Side-chain changes in an antibody Fv modelled against a PTS EIIB type-2 domain

The target was a PTS EIIB type-2 domain-containing protein from a Chloroflexota bacterium, possibly a single domain of it.

Target sequence: MVTKRADEVKLVVFVCEAGMGSSLIGANQLKKRIKDAKLDVRVIHSPVNEIPAETDIVVAHEGLAARARKVAPSAVVLTFRNFMNNTASDQLLRSLIAGEQISADGQSS

Starting Fv, with heavy (HC) and light (LC) chains each numbered sequentially: VH: EVQLVESGGGLVQPGGSLRLSCSASGFTFDDYAMHWVRQVPGKGLVWISFTSRGGGTTAYADSVRGRFIISRDNAKNTLYLEMNNLRGEDTAVYYCARRKLGLDDWGQGTLVTVSS VL: DIQLTQSPDSLAVSLGERATINCKSSQSLSVGNYEINFLNWYQQRPGQPPRLLIHWASYRASGVPDRFSGSGFGTDFTLTITSLQAEDVAIYYCQQTLQYPWTFGQGTKLEIK

A model of the two together, with the target as the first chain:
């Protein structure tokens, strides 16, 4: 089980595949929220097969989670089911602000 | 002050085994991923392996996969590299390094010589 | 595996002058809109372990003097040292962190002319 402390998180990757414009919107919203909270964390988007090896957190639709874990084995993969209600981003941001440990086990359905 | 001190290097015959240690101080050891990098004297740097902060994830260079085992004991603030079936090409100075933004902090290195 | 090729293999530069070291990657080290380039630079002075200079192509590590700068994107990267000092005599390495295994360039030796 991969876990990350909040203070070691430097790179968050949203998984965006072709035709998934909603994930780009979600990535930009999280980037703005992190900037507003004055956190030193970078947020980018990437297709699942191009997730960088140094990624700390992956935010991905649950249908891509297994592939994301294979490509980025050192990252915590946080999933969501519905692009209109991205609970992974909310949970990540709360953990980063609170200084809490991040793991996939901390996700609510 | 961050300190990383490698030990356990020495002379070993081909086919032999050796375990390197890297003792860490001056920071919270279990907050960071740790890496091994080696350097043949007079040559360039070669990445060997890493382990995640909890030890649950590892990766290896192809040249050492199946022969080298990275591990850590967070209670002892120590990183290990178990090296098995050693070959002449494994002769190098071995560095441990702490990952922050890149490989930010390095030890002084320990020399491993594989010679008949 | 991603190969990194540095040029030149060595160079000699007068004190106070500018040194330029190039690193070329066998594939792009950028993701998405070139927002991050996964390329680091290290300095290794004689008899010492390496020291991180630059991460993500252009961000100086803590304690690194302003005379060191990094630039480039995609496959082509440059380390620039202005106002060369005697303590800058070292071997310089680029490194990619996009894919495991992480790989280093072969190194560039910088000498005082």
């Amino acid at each position: 089980m991969v876990t990350k402390r909040a203070d070691e998180v430097k790179l968050v990757v949203f998984v965006c595949e072709a035709g998934m414009g909603s994930s780009l919107i979600g990535a930009n919203q999280l980037k703005k929220r992190i900037k507003d909270a004055k956190l030193d964390v970078r947020v980018i988007h990437s297709p699942v097969n191009e997730i960088p090896a140094e990624t700390d957190i992956v935010v991905a639709h649950e249908g891509l989670a297994a592939r994301a874990r294979k490509v980025a084995p050192s990252a915590v993969v946080l999933t969501f089911r519905n692009f209109m209600n991205n609970t992974a981003s909310d949970q990540l941001l709360r953990s980063l602000i609170a200084g809490e440990q991040i793991s996939a086990d901390g996700q609510s359905s | 002050e961050v300190q990383l001190v490698e030990s356990g290097g020495g002379l070993v015959q081909p086919g032999g085994s050796l375990r390197l240690s890297c003792s860490a101080s001056g920071f919270t050891f279990d907050d960071y991923a740790m890496h091994w990098v080696r350097q043949v004297p007079g040559k360039g740097l070669v990445w060997i392996s890493f382990t995640s902060r909890g030890g649950g994830t590892t990766a290896y260079a192809d040249s050492v996969r199946g022969r080298f085992i990275i591990s850590r004991d967070n209670a002892k603030n120590t990183l290990y590299l178990e090296m098995n079936n050693l070959r002449g090409e494994d002769t190098a100075v071995y560095y441990c390094a702490r990952r922050k933004l890149g490989l930010d902090d390095w030890g002084q290195g320990t020399l491993v010589t594989v010679s008949s | 595996d991603i190969q990194l090729t540095q040029s030149p293999d060595s160079l000699a530069v007068s004190l106070g002058e500018r040194a330029t070291i190039n690193c070329k990657s066998s594939q792009s080290l950028s993701v998405g809109n070139y927002e991050i380039n996964f390329l680091n630079w290290y300095q290794q002075r004689p008899g010492q372990p390496p020291r991180l200079l630059i991460h993500w192509a252009s961000y100086r590590a803590s304690g690194v003097p302003d005379r060191f700068s990094g630039s480039g994107f995609g496959t082509d990267f440059t380390l620039t040292i202005t106002s060369l000092q005697a303590e800058d005599v070292a071997i310089y390495y680029c490194q990619q962190t996009l894919q495991y295994p992480w790989t280093f360039g072969q190194g560039t030796k910088l000498e005082i002319k």

All structures, and all gains, losses and neutral effects described here, were computed rather than measured.

Step 1. HC R99D, in CDR-H3, was predicted to disfavor binding relative to the starting design, which served as the first reference. The arginine had rested against target E54 and formed a salt bridge with it. The variant could not be placed reliably, but a short acidic side chain facing a glutamate would plausibly turn attraction into repulsion.

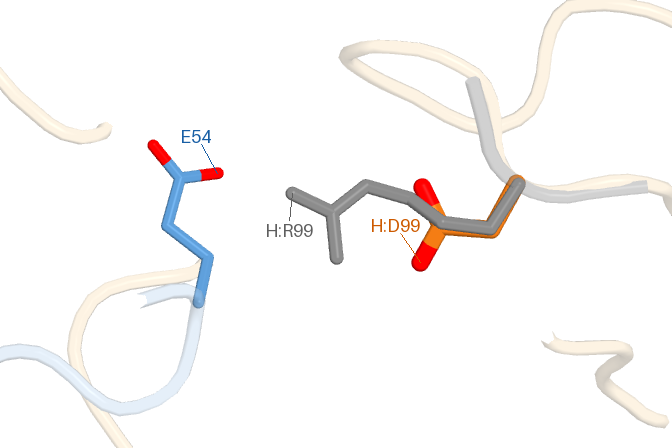
HC R99D overlaid on the reference pose near target E54, with the old side chain gray, the new one orange and target residues blue. Here and below, any dashes link polar atoms that lie close in one sampled model; the text follows the consensus of the predictions, so the two can differ.

Step 2. The binder bearing HC R53E and HC R99N was predicted to bind less well than the reference. HC R53, in CDR-H2, had paired with target E8 while lying near the like-charged target R5. The pose of the variant was uncertain. Both changes removed a positive partner for a target glutamate, so either could have been responsible.

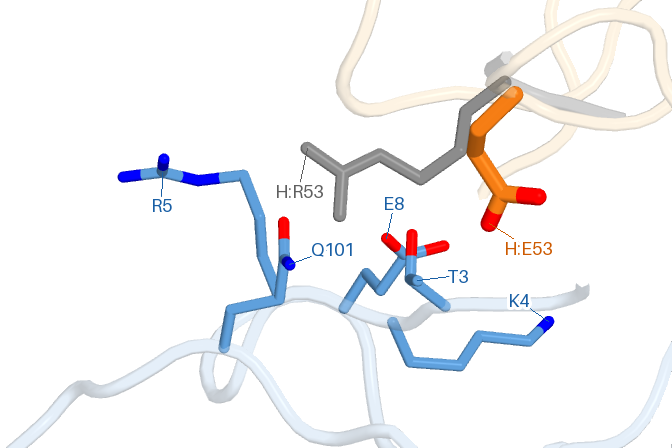
HC R53E overlaid on the reference pose near target T3, R5 and E8.

Step 3. Predicted affinity after LC Y100M, in CDR-L3, was reduced. The tyrosine had lain against target A53, and no dependable pose emerged for the methionine. A flexible chain may cover this small residue less effectively than a rigid, flat ring.

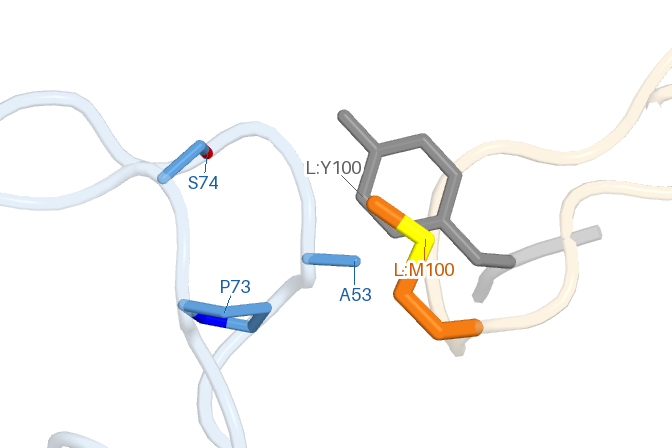
LC Y100M beside target A53, P73 and S74.

Step 4. HC T57I, in CDR-H2, disfavored binding in the model. The threonine had contacted target P73 and hydrogen-bonded to its backbone. Isoleucine is larger and lacks the hydroxyl. Its extra bulk may have been hard to accommodate, although the complex was too uncertain to show this.

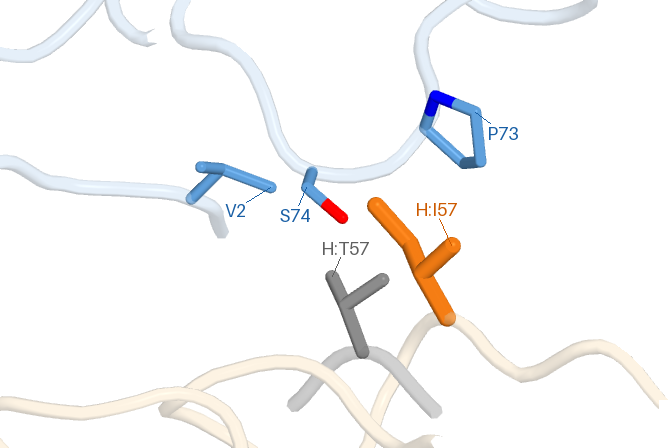
HC T57I beside target V2, P73 and S74.

Step 5. With LC F38Y and LC L98D together, the binder was expected to hold the target more weakly than the reference. LC F38, in CDR-L1, had met target L11, P52 and E54, while LC L98, in CDR-L3, had covered target P52 and shared a backbone hydrogen bond with target A53. No reliable pose was obtained. Both changes added polarity around the proline, a possible cost that could not be assigned to either alone.

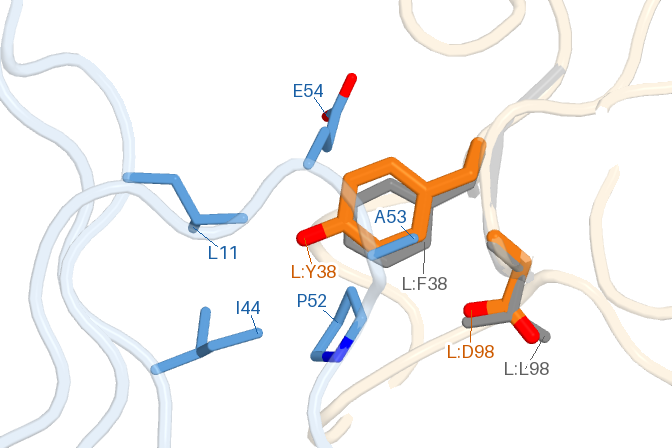
LC F38Y and LC L98D overlaid on the reference pose near target L11, P52, A53 and E54.

Step 6. Computed affinity after LC I36L, in CDR-L1, improved, and the variant became the reference. Both isomers lay against target R42 and I44, so the contacts did not explain the gain. Moving the branch point away from the backbone may have allowed a more comfortable fit.

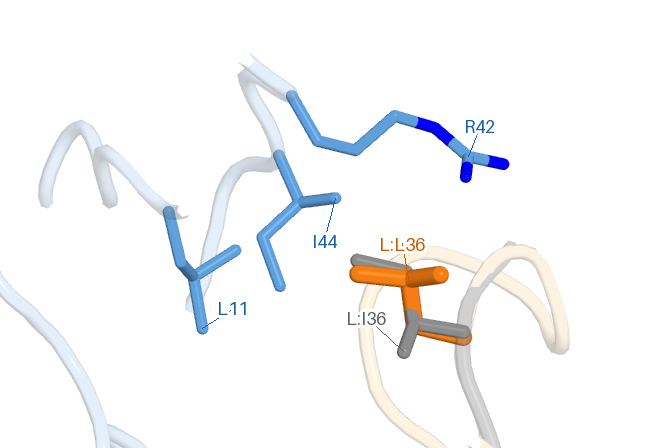
LC I36L beside target L11, R42 and I44.

Step 7. HC R99K combined with LC Q99R was predicted to favor binding, and both were carried forward. The lysine preserved the salt bridge to target E54, though not a hydrogen bond that the arginine had made to its backbone in the reference. In CDR-L3, the glutamine had only grazed target A53, whereas the longer arginine reached target E50 and hydrogen-bonded to the backbone of target I51. HC R53 also gained hydrogen bonds to target T3. The added reach offered a plausible explanation, but neither change was tested alone.

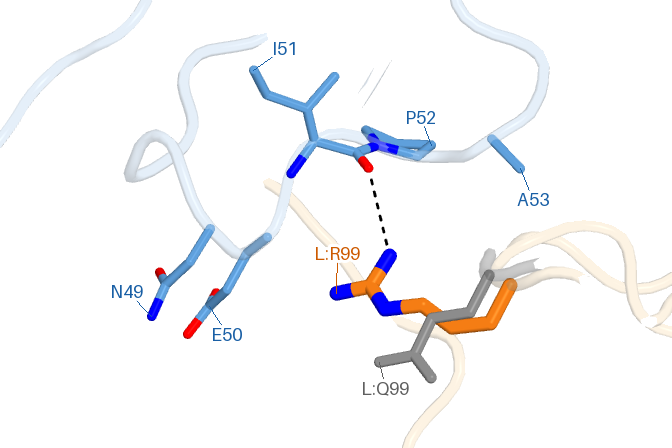
LC Q99R beside target E50, I51 and A53.

Step 8. The binder bearing HC G54D, in CDR-H2, was predicted to bind better than the reference and replaced it. The glycine had made no persistent contact, and the aspartate merely brushed target M1. So marginal a contact hardly explained the result, although an acid might suit the generally basic N-terminal stretch of the target.

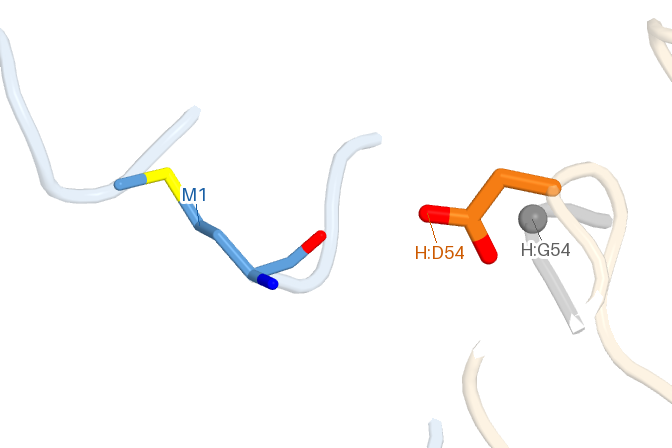
HC G54D beside target M1.

Step 9. Modelled affinity after HC T57V and LC L98F rose, and the pair entered the reference. Valine, similar in size to threonine, kept the same contacts with target P73 and S74, suggesting that the hydroxyl was dispensable. Phenylalanine retained the contact with target P52 and the backbone bond to target A53, and extended to target E50, which LC R99 ceased to touch. LC V31 gained contact with target S46. Aromatic rings often sit well on proline, but the gain belonged to the two changes jointly.

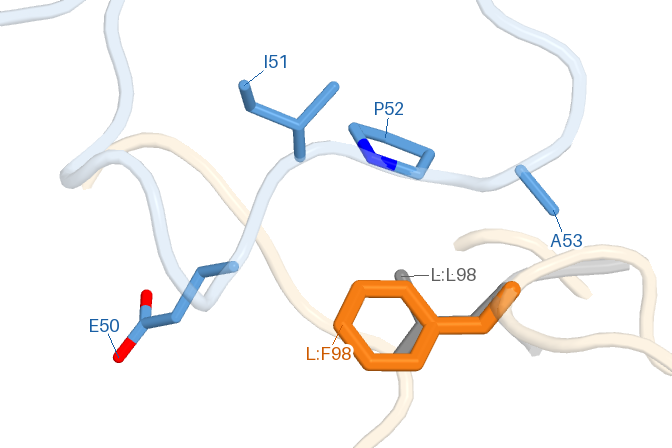
LC L98F beside target E50, P52 and A53.

Step 10. LC E35K, in CDR-L1, was computed to disfavor binding. The glutamate had formed salt bridges with target K31 and R42 and lain against target I44, whereas the lysine found no lasting partner, presumably because this basic patch repelled it. LC L36 and F38 also lost target I44. New contacts from LC Y34 to target I44 and H45 evidently did not compensate.

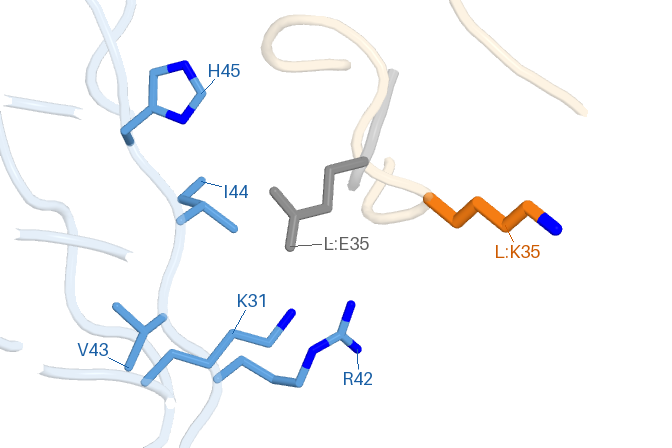
LC E35K beside target K31, R42 and I44.

Step 11. The binder bearing HC L101I, in CDR-H3, was predicted to bind about as well as the reference, which was retained. Either residue rested against target K10, suggesting that the aliphatic part of this lysine accepted both branching patterns.

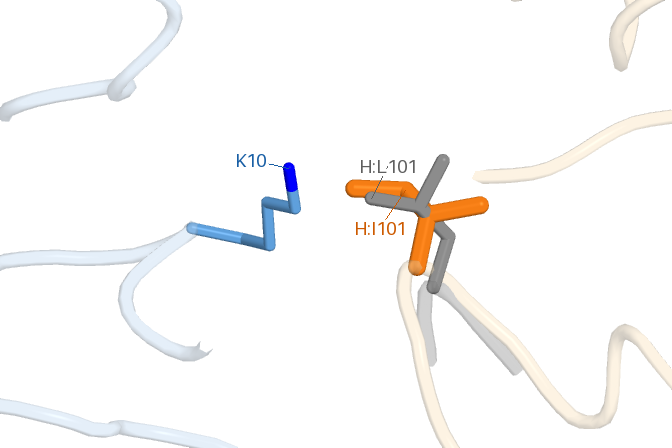
HC L101I beside target K10.

Step 12. Predicted affinity after HC V57E and LC F98N fell sharply. The glutamate touched target V2 and P73 in place of P73 and S74. The asparagine kept the backbone bond to target A53 but lost the ring's contacts with target E50 and P52, and the salt bridge from HC K99 to target E54 also disappeared. The backbone bond was therefore insufficient to preserve the interface, although the share of each polar replacement in the loss remained unknown.

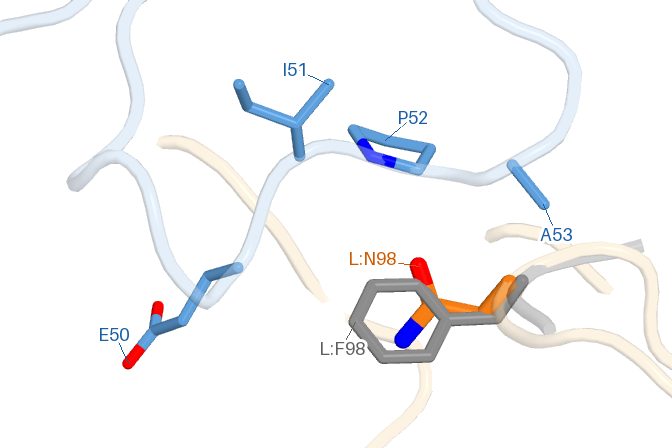
LC F98N beside target E50, P52 and A53.

Step 13. LC L36G together with LC R99S strongly disfavored binding in the model. Glycine scarcely reached target R42 and I44, which the leucine had covered. Serine gave up the arginine's hydrogen bonds to the backbone of target N49 and I51 and only skimmed target A53. LC Y59 also lost its hydrogen bond to target R42. Shortening side chains at two sites probably loosened the interface, but the effects could not be separated.

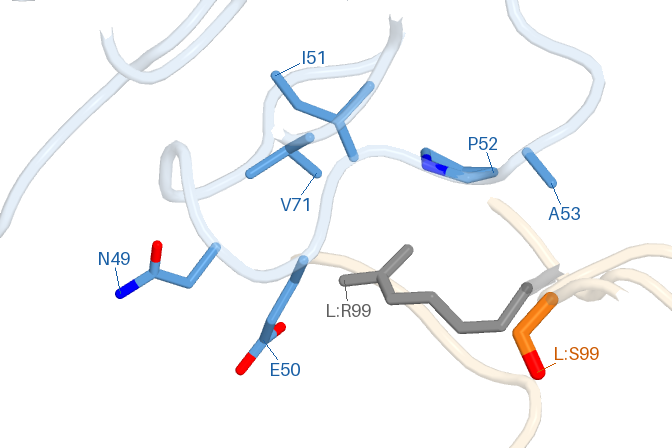
LC R99S beside target N49, I51 and A53.

Step 14. With HC S52N, in CDR-H2, the binder was expected to hold the target better than the reference, and the change was kept. The serine had no consistent contact, and the asparagine made only a glancing one with target V2. The amide might have steadied the loop, but the contacts left the gain unexplained.

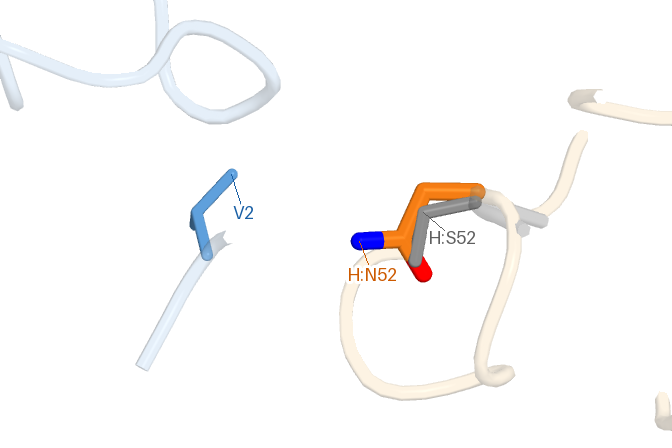
HC S52N beside target V2.

Step 15. Computed affinity after HC V57I and LC L36K was greatly reduced. The isoleucine met target V2 and P73, whereas the valine had met target S74. The lysine lost the leucine's hold on target R42 and I44, where LC Y34 now made contact, and HC R53 lost its contacts with target T3 and R5. A positive charge beside target R42 was a likely liability, but isoleucine at HC 57 had also fared poorly in step 4, so both changes may have contributed.

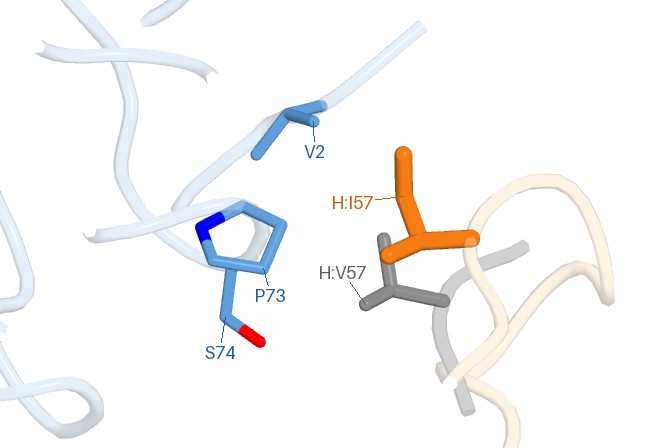
HC V57I beside target V2, P73 and S74.

Step 16. HC R53Y was predicted to disfavor binding. Like the arginine in this reference, the tyrosine hydrogen-bonded to target T3 and Q101 and touched target R5. It also spread across target T3, K4 and E8 and removed the like-charge pairing with R5. HC D30 gained a salt bridge to target R5, while HC D31 packed less closely against it. These broader contacts did not account for the decline, though the positive charge may have been useful near target E8.

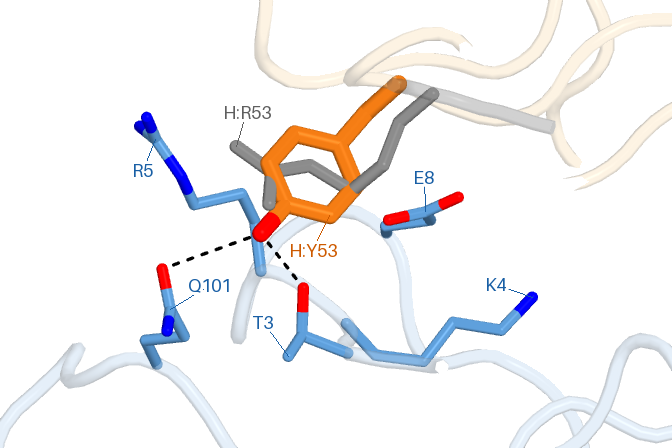
HC R53Y beside target T3, R5, E8 and Q101.

Step 17. The binder bearing LC E35K, now in the presence of HC N52, was predicted to bind far worse than the reference. As in step 10, the salt bridges to target K31 and R42 vanished and LC Y34 engaged target I44 and H45. LC F38 again lost target I44, and this time LC W102 lost target E54. The repetition supported a preference for negative charge at this site.

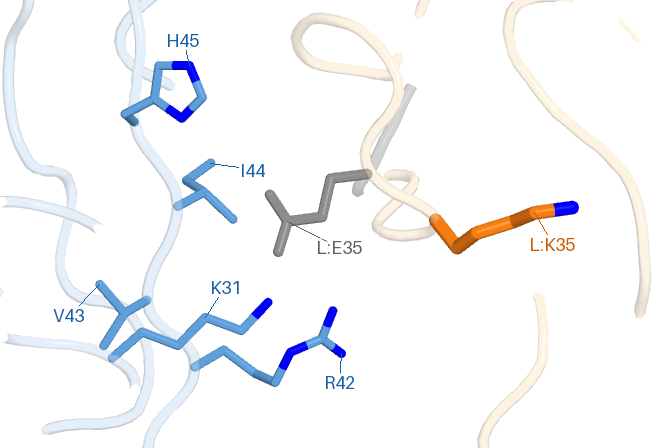
LC E35K beside target K31, R42, I44 and H45.

Step 18. Modelled affinity after LC G32Y and LC W56R decreased. In CDR-L1, the tyrosine replaced a faint contact with target H45 by a hydrogen bond to target K31 and contact with target I44. In CDR-L2, the tryptophan had covered target L11 and R42 and hydrogen-bonded to target E54, whereas the arginine offered only a salt bridge to E54. Loss of the broad ring may have outweighed the new interactions, but neither change was isolated.

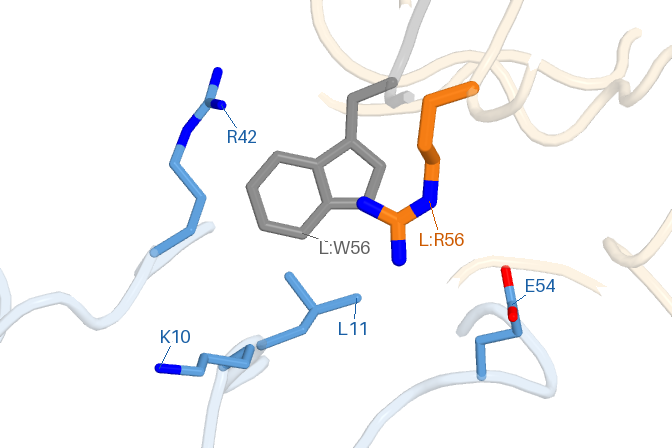
LC W56R beside target L11, R42 and E54.

The best design was the reference established in step 14, which carried HC S52N, G54D, T57V and R99K with LC I36L, L98F and Q99R. Its interface was modelled with confidence, and its predicted binding was far better than that of the starting design.

Final sequence: VH: EVQLVESGGGLVQPGGSLRLSCSASGFTFDDYAMHWVRQVPGKGLVWISFTNRDGGVTAYADSVRGRFIISRDNAKNTLYLEMNNLRGEDTAVYYCARKKLGLDDWGQGTLVTVSS VL: DIQLTQSPDSLAVSLGERATINCKSSQSLSVGNYELNFLNWYQQRPGQPPRLLIHWASYRASGVPDRFSGSGFGTDFTLTITSLQAEDVAIYYCQQTFRYPWTFGQGTKLEIK

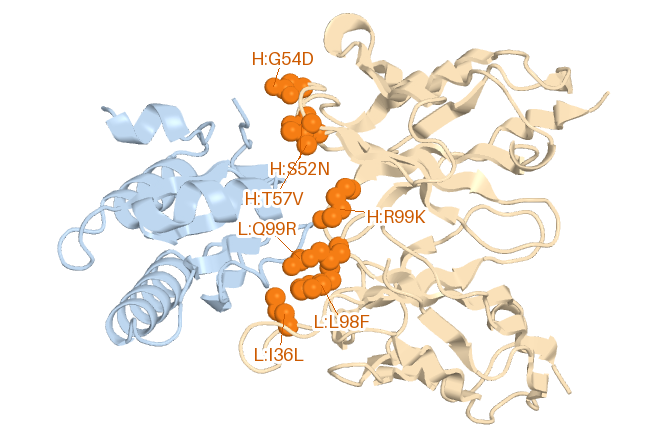
The final complex, with the target pale blue, the binder pale orange and side chains that differ from the start shown as orange spheres.

Overall, the predictions favored nonpolar coverage of target L11, I44 and P52, flanked by complementary charges. The light chain supplied this coverage through V31, leucine at 36 and aromatic rings at 38, 56 and 98, with Y100 over target A53. The favored charges were an acid at LC 35 for target K31 and R42, and a base at HC 99 for target E54, which also accepted hydrogen bonds from LC W56 and T97. Arginine at LC 99 provided the reach to bond with the backbone of target N49 and I51.

Toward the target's N-terminus, the predictions favored keeping HC R53, with HC D31 paired to target R5, and placing asparagine at HC 52 and aspartate at HC 54. A compact residue suited HC 57, while HC 101 accepted leucine or isoleucine. The clearest changes to avoid were charge reversals at LC 35 and HC 99. On evidence largely from paired changes, the predictions also argued against glycine or lysine at LC 36, small polar residues at LC 98 and 99, larger residues at HC 57, and loss of the rings at LC 56 and 100.